# Reshaping a nanobody against a SprT-like protein

The target is a SprT-like domain-containing protein from Bacteroidota.

Target sequence: MMIEFENIRSVKFQDLICDVMEFGRKKLFPRHKHVYINIIAMRNKGVYGDCMYEDDRDFTIRFDTTLSQKEIVTTLLHELVHVKQYLYKEEMDYDLPYEKRPHEIEALVKEKQLTEAYYGQT

Starting nanobody, numbered sequentially along the chain: DVQLQESGGGLVQAGGSLRLSCAASGSIRRLFTIGWWRQAPGKEREFVARIVLQSIIILADSVKGRFTISIDSAENTLALQMNRLKPEDTAVYYCFASTGGEYWGQGTQVTVSS

Computed backbone of the complex, before any changes:
């Protein structure tokens, strides 16, 4: 997996993010090692983060700069569920309200499970 | 303690290529991070490239598309393939590893002539 960082200059913070991303990759898509992800810290009014499919195996993950460290970990694991959904070409139903979309329901459930597992190992 | 030894530095013309190697005294798989930093005369040491958890590759913006970082597990070495070298790449290149502590090699000189 290749990661680029925007607005994240601390090597220690970058390495924490890498630890979370590798944990999530091993749990969600362990056989997909050749993925490119641009991770951007920015003010993002109204959302904790998002995931954008760019092309092929290339993704952009953004998170709000006001989040706590635990909230950042949780957000990254949530957006990695979306990376997994794109890699497996899972159908998404955007016609439903956000909280009723099957892929968002999966992401919220797995986010909780993965966050608990991540902090349980550390 | 982890001991790191760089090799493969030298003099090369602009547009040329060079391959650096770093040998580690212990298994690279036990390291959290292994990578390359460089220092030009009169400048601060700057990040070049690293591999985190033997899986995640991070490159400095200034070397993307030109440099490739990899681990040779069989030889227990880190490699930096440097292509399309520029005079601005002239520096001492240091191997760096982290696993509870920080460990540095002694460095290898890379000189790119115009």
């Amino acid at each position: 997996m290749m990661i680029e960082f925007e607005n994240i200059r601390s090597v220690k913070f970058q390495d924490l993010i890498c630890d979370v991303m590798e944990f999530g990759r091993k749990k969600l898509f362990p056989r997909h090692k050749h993925v490119y992800i641009n991770i951007i810290a920015m003010r993002n009014k109204g959302v904790y983060g998002d995931c954008m499919y760019e092309d092929d195996r290339d993704f952009t993950i953004r998170f709000d700069t006001t989040l706590s460290q635990k909230e950042i970990v949780t957000t990254l694991l949530h957006e990695l569920v979306h990376v997994k959904q794109y890699l497996y070409k899972e159908e998404m139903d955007y016609d439903l309200p956000y909280e009723k979309r099957p892929h968002e329901i999966e992401a919220l459930v797995k986010e909780k499970q993965l966050t608990e597992a991540y902090y349980g190992q550390t | 303690d982890v001991q790191l030894q760089e090799s493969g530095g030298g003099l090369v013309q602009a547009g040329g290529s060079l391959r650096l190697s770093c040998a580690a005294s212990g298994s690279i798989r036990r390291l959290f991070t292994i990578g390359w930093w460089r220092q030009a005369p009169g400048k601060e040491r700057e990040f070049v490239a690293r591999i985190v958890l033997q899986s995640i590759i991070i490159l400095a913006d200034s070397v993307k598309g030109r440099f490739t970082i990899s681990i040779d597990s069989a030889e227990n070495t880190l490699a930096l393939q440097m292509n399309r070298l520029k005079p601005e790449d002239t520096a001492v290149y240091y191997c760096f590893a982290s696993t509870g502590g920080e460990y540095w090699g002694q460095g290898t000189q890379v000189t790119v002539s115009s």

Every structure and effect on binding described here comes from computation, not experiment.

## CDR2 and the target's acidic helix

Relative to the starting nanobody, L53F+S55G is predicted to strongly disfavor complex formation. In the binder's CDR2 loop, L53 rests against target E22, while S55 hydrogen-bonds to E22 and pairs its backbone with that of target M1. The variant has no reliable placement on the target. Phenylalanine may crowd the helix, or glycine may loosen the loop. The starting sequence remains the best design so far.

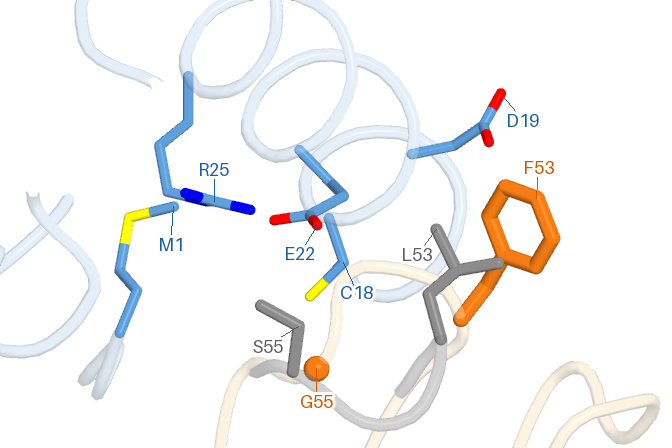
L53F+S55G laid onto the starting pose near target M1, D19 and E22, with old side chains gray, new ones orange and target residues blue. Dashes in these pictures mark polar contacts in a single prediction; the text follows the consensus of the predictions, so the two can differ.

The F32K+R50V+I57W+I58Y design's affinity is estimated to be far lower than that of the start. Before the swaps, binder F32 lies over target D15 and D19, and binder R50 forms a hydrogen bond with Q14 and a salt bridge with D15. Binder I57 and I58 meet the target's first strand, at M1 and I3 and at F5 respectively. No credible complex emerges, and with both helix and strand contacts altered, no single swap can be blamed. All are dropped.

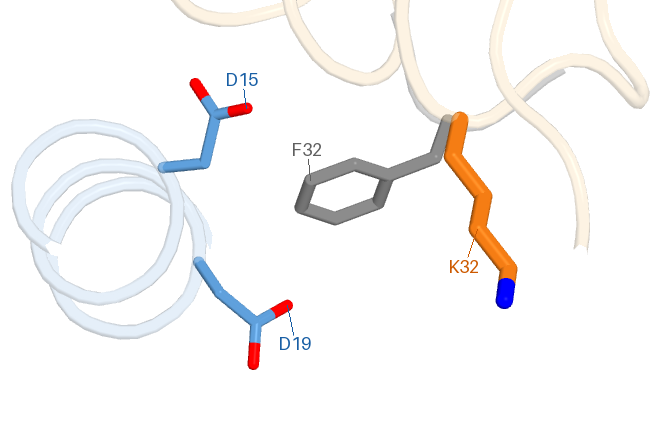
F32K overlaid on the starting pose beside target D15 and D19.

For T33V+S98R, the prediction is essentially no change in affinity. Binder T33 only grazes target D15, whereas V33 settles against it, and R98 adds a salt bridge to D15 where serine had no lasting contact. Binder L53 and I58 also gain contacts with target D19 and C18, respectively. Extra contacts need not bring a net benefit, perhaps because charged groups must shed water to pair up. The start is retained.

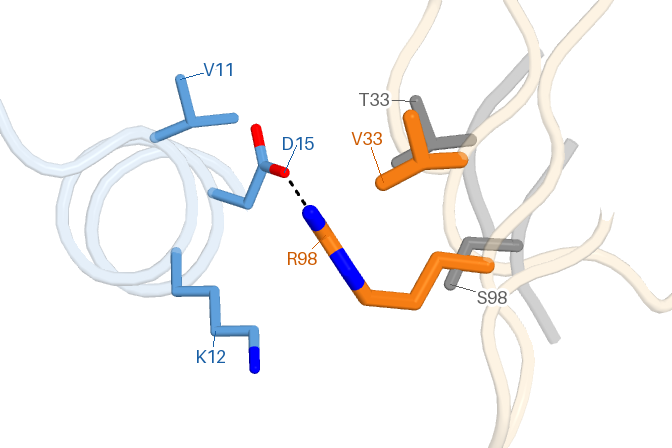
T33V+S98R with target V11, K12 and D15.

Under L53Y+I58K, binding is expected to be much worse. Binder L53 originally touches target E22 and I58 touches target F5, but the variant's position is too uncertain to assign new contacts. A bulky ring may fit poorly at 53, and lysine would bring a charge to a nonpolar patch. Neither swap is kept.

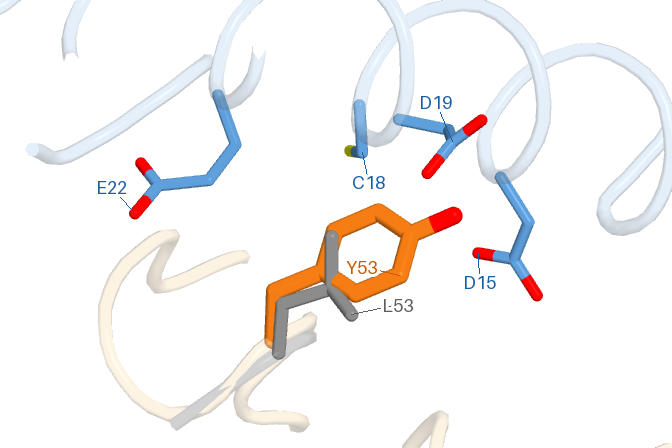
L53Y superimposed on the starting pose, with target D15, C18, D19 and E22.

Compared with the start, L53S+I56V+S98R+T99N is predicted to favor complex formation. Binder S53 keeps leucine's contact with target E22 and adds a hydrogen bond to D19, a natural role for a small hydroxyl beside acidic side chains. V56 still nestles against target I3, C18 and E22 but no longer reaches M1. R98 again bridges to target D15, while position 99 stays out of steady contact.

Elsewhere, binder T33 gains a hydrogen bond to target D15, V52 meets D15 and I58 meets target C18, although S55 loses its backbone bond to M1. Smaller side chains may let CDR2 sit better on the helix, but no swap is isolated. All four carry forward in the best design so far.

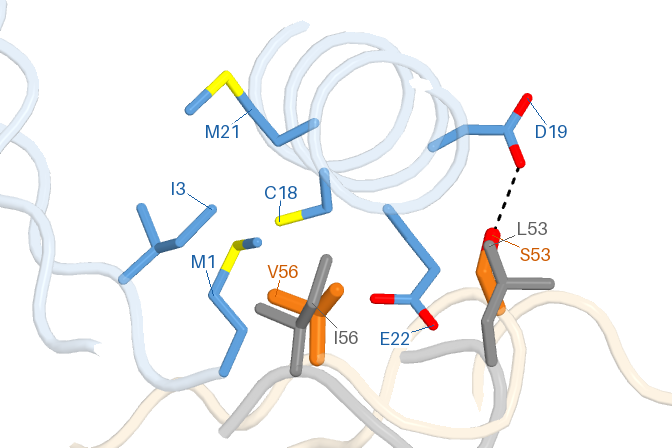
L53S+I56V among target M1, I3, C18, D19 and E22.

## Around target D15 and F5

The affinity of R50Y+S53G+I58R+R98I is estimated to fall far below that of the best design so far. These swaps remove the binder arginines that pair with target D15 and the hydroxyl that bonds to D19. They also put a charge where binder I58 meets target F5 and C18. Any of these could explain why no dependable complex appears, and the design is set aside.

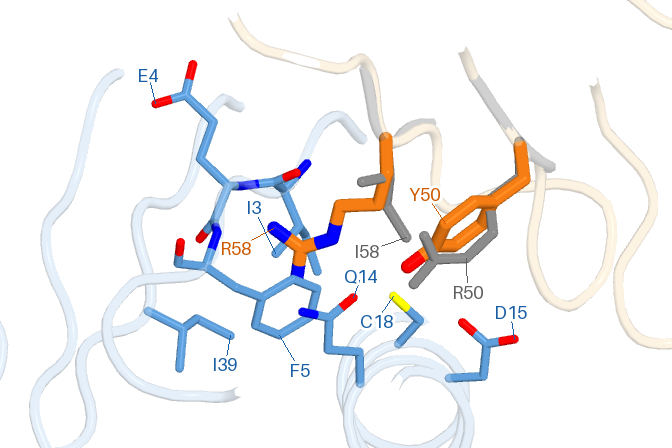
R50Y+I58R laid onto the earlier pose near target F5, Q14, D15 and C18.

T33V+I58V brings a computed gain in affinity. Binder position 33 trades a hydrogen bond to target D15 for simple packing, and the shorter V58 keeps target F5 while giving up C18. In the binder's framework, K64 gains a hydrogen bond to target Y36. A subtle reseating may be responsible, though the local contacts do not explain the gain. Both swaps join the best design so far.

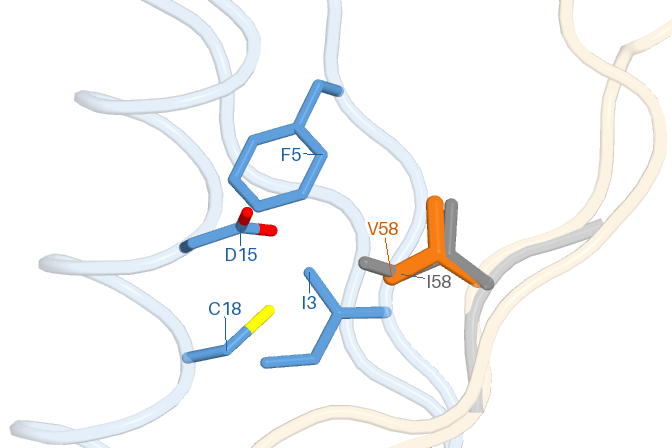
I58V with target I3, F5, D15 and C18.

## The flanking loops and the CDR2 turn

Relative to the best design so far, R29L+S55A+N99L+G100R is predicted to leave complex formation about the same. Binder positions 29, 99 and 100 make no persistent target contact before or after. A55 replaces serine's hydrogen bond to target E22 with packing, which suggests that this bond is dispensable. The swaps are not adopted.

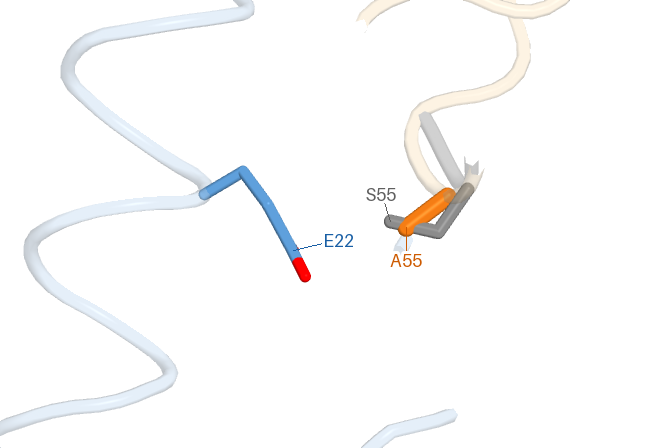
S55A beside target E22.

The R50F+V52I+S53T+E102D design's estimated affinity is far lower than that of the best design so far. Phenylalanine cannot reproduce binder R50's polar bonds to target Q14 and D15. The swaps at 52 and 53 add bulk against the helix, while binder E102 only brushed target K12 to begin with. Losing arginine is a plausible cause, but there is no trustworthy pose to inspect. The design is discarded.

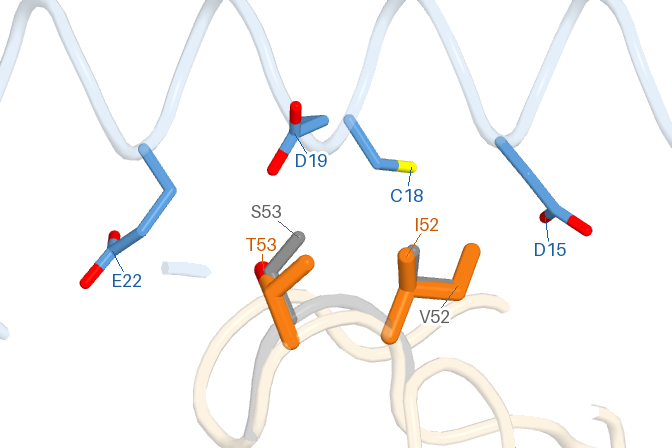
V52I+S53T overlaid on the earlier pose, with target D15, C18, D19 and E22.

## Packing between helix and strand

For V52I+I57A, the modelled result is a loss in affinity. Binder I52 touches target D15 and C18, just as valine does. A57 preserves the backbone hydrogen bonds to target M1 and I3 but loses isoleucine's contact with M2. Strand pairing thus survives a small side chain, and the cost may lie in the lost packing or the extra bulk at 52. Neither swap stays.

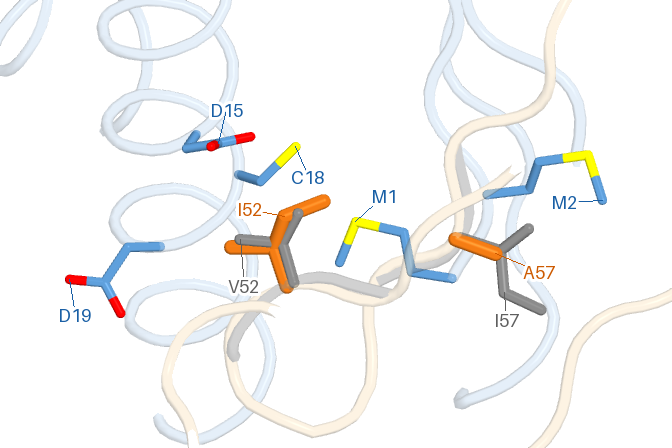
V52I+I57A with target M1, M2, D15 and C18.

Under F32G+V52Y, predicted binding is much worse. Glycine gives up binder F32's contacts with target D15 and D19. Y52 keeps valine's partners and also reaches D19 with a hydrogen bond, but binder S53 loses both D19 and E22, and V33 loses D15. Binder K64 gains packing against target Y36. Removing one ring and adding another seems to disrupt the neighbors' fit on the helix, and the pair is rejected.

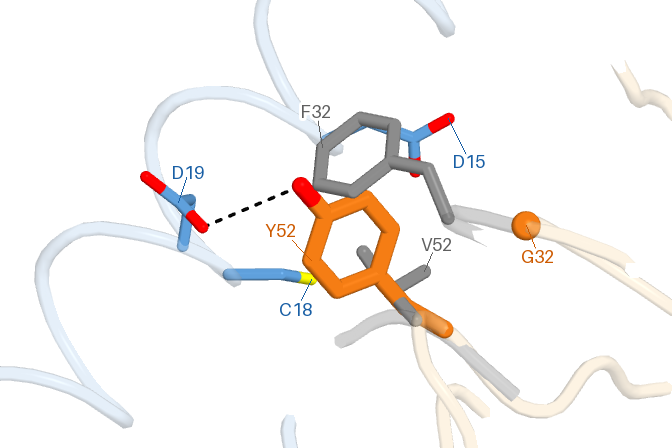
F32G+V52Y beside target D15, C18 and D19.

Against the best design so far, R50M+S53I is expected to sharply disfavor complex formation. Both swaps replace hydrogen-bond donors with nonpolar groups, at binder 50 facing target Q14 and D15, and at 53 facing target D19 and E22. The variant cannot be placed with confidence. Covering carboxylates without offering polar partners is probably costly, and these swaps go no further.

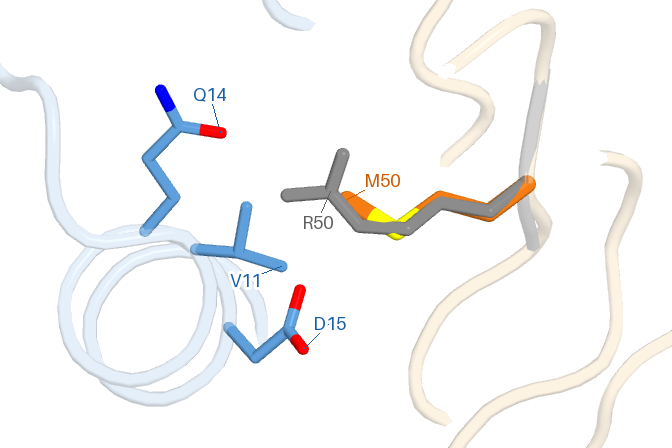
R50M superimposed on the earlier pose near target V11, Q14 and D15.

The affinity of V56A+I57Y is estimated to be far below that of the best design so far. Binder V56 spans strand and helix by touching target I3, C18 and E22, whereas alanine reaches only C18. Y57 retains the backbone pairing and the contact with target M2. Binder S55 regains its backbone bond to target M1 and binder D61 no longer sits near the like-charged target E4, but K64 loses its bond to target Y36. An underfilled space at 56 is a reasonable explanation, although tyrosine may contribute. Both swaps are dropped.

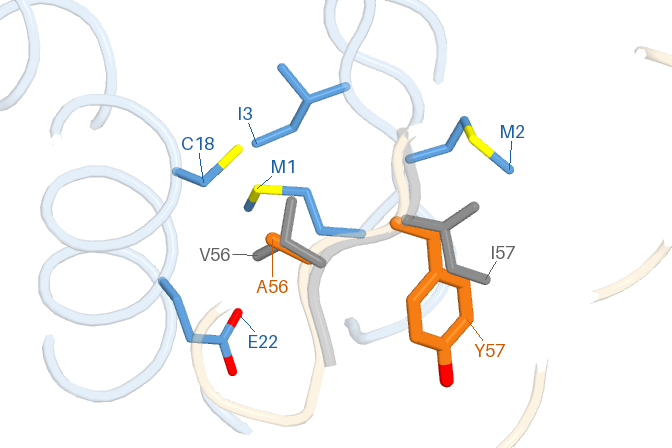
V56A+I57Y among target M1, M2, I3, C18 and E22.

## Polar contacts along the helix

R50K+S53N gives a large computed loss in affinity. Like arginine, binder K50 hydrogen-bonds to target Q14 and forms a salt bridge with D15. N53 keeps the bond to target D19 but loses contact with E22. So small a change in contacts hardly explains the loss, which may reflect their geometry: lysine lacks arginine's broad, flat array of donors. The design is not kept.

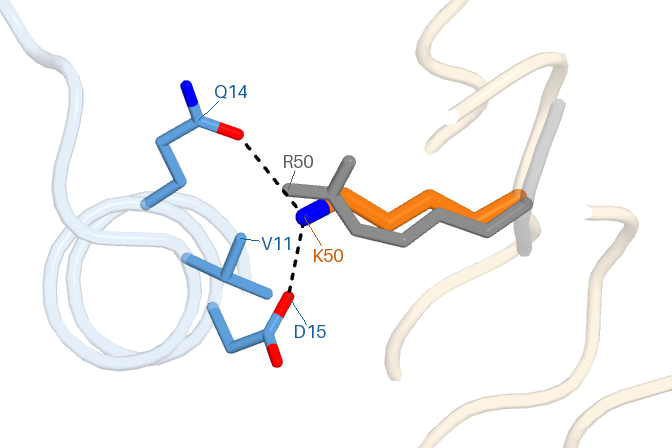
R50K with target V11, Q14 and D15.

Under R50K+S53A, binding is predicted to be worse than in the best design so far. Binder K50 again holds arginine's partners, while A53 touches target E22 but cannot bond to D19. This design differs from the previous one only at 53 and suffers less, suggesting that a compact fit there matters more than simply having a hydrogen bond. Lysine's own effect remains unresolved, and neither swap is adopted.

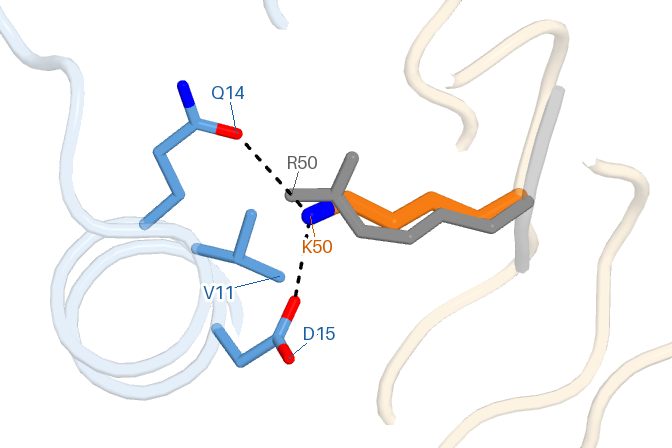
R50K shown near target V11, Q14 and D15.

Relative to the best design so far, F32V+R50G is predicted to heavily disfavor complex formation. The binder loses the ring that covers target D15 and D19, along with the side chain that bonds to Q14 and D15. No reliable complex results, plausibly because both swaps strip the same stretch of helix of its partners. Both are discarded.

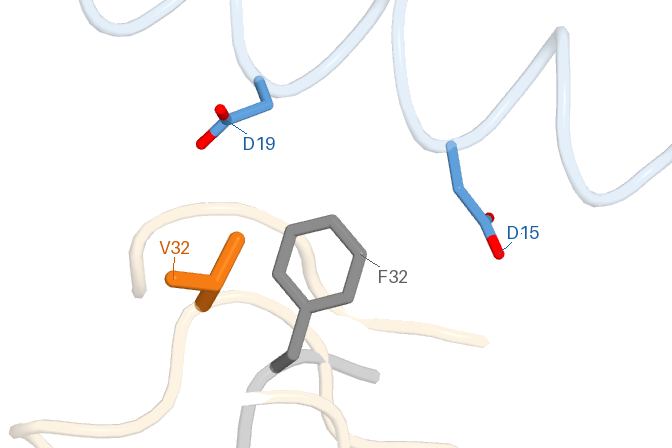
F32V laid onto the earlier pose beside target D15 and D19.

## The whole interface

The best design overall is T33V+L53S+I56V+I58V+S98R+T99N. Its interface is confidently modelled, and its predicted binding is far better than that of the start.

Final sequence: DVQLQESGGGLVQAGGSLRLSCAASGSIRRLFVIGWWRQAPGKEREFVARIVSQSVIVLADSVKGRFTISIDSAENTLALQMNRLKPEDTAVYYCFARNGGEYWGQGTQVTVSS

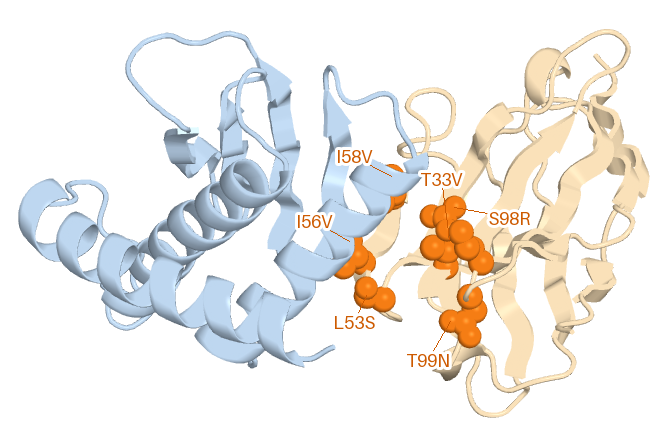
The final complex, with the target pale blue, the binder pale orange and side chains that differ from the start as orange spheres.

Along the target's acidic helix, the predictions favor binder arginine at 50 for target Q14 and D15, a small serine at 53 for D19 and E22, and packing from binder F32, V33 and V52. Binder R98 adds a salt bridge to D15, though its separate benefit is unproven.

Toward the target's strand, they favor medium-sized nonpolar side chains: binder V56 between target I3 and C18, V58 against F5, and I57 touching M2 while its backbone pairs with M1 and I3. Binder K64, never swapped, engages target E4 and Y36. Binder positions 29, 99 and 100 appear tolerant, as does 55 to alanine.

The predictions argue against replacing binder R50 or F32, enlarging 52, putting rings at 53 or positive charges at 58, and trimming 56 or 57 to alanine. Each of these was tried only alongside other swaps, so its individual cost is an inference.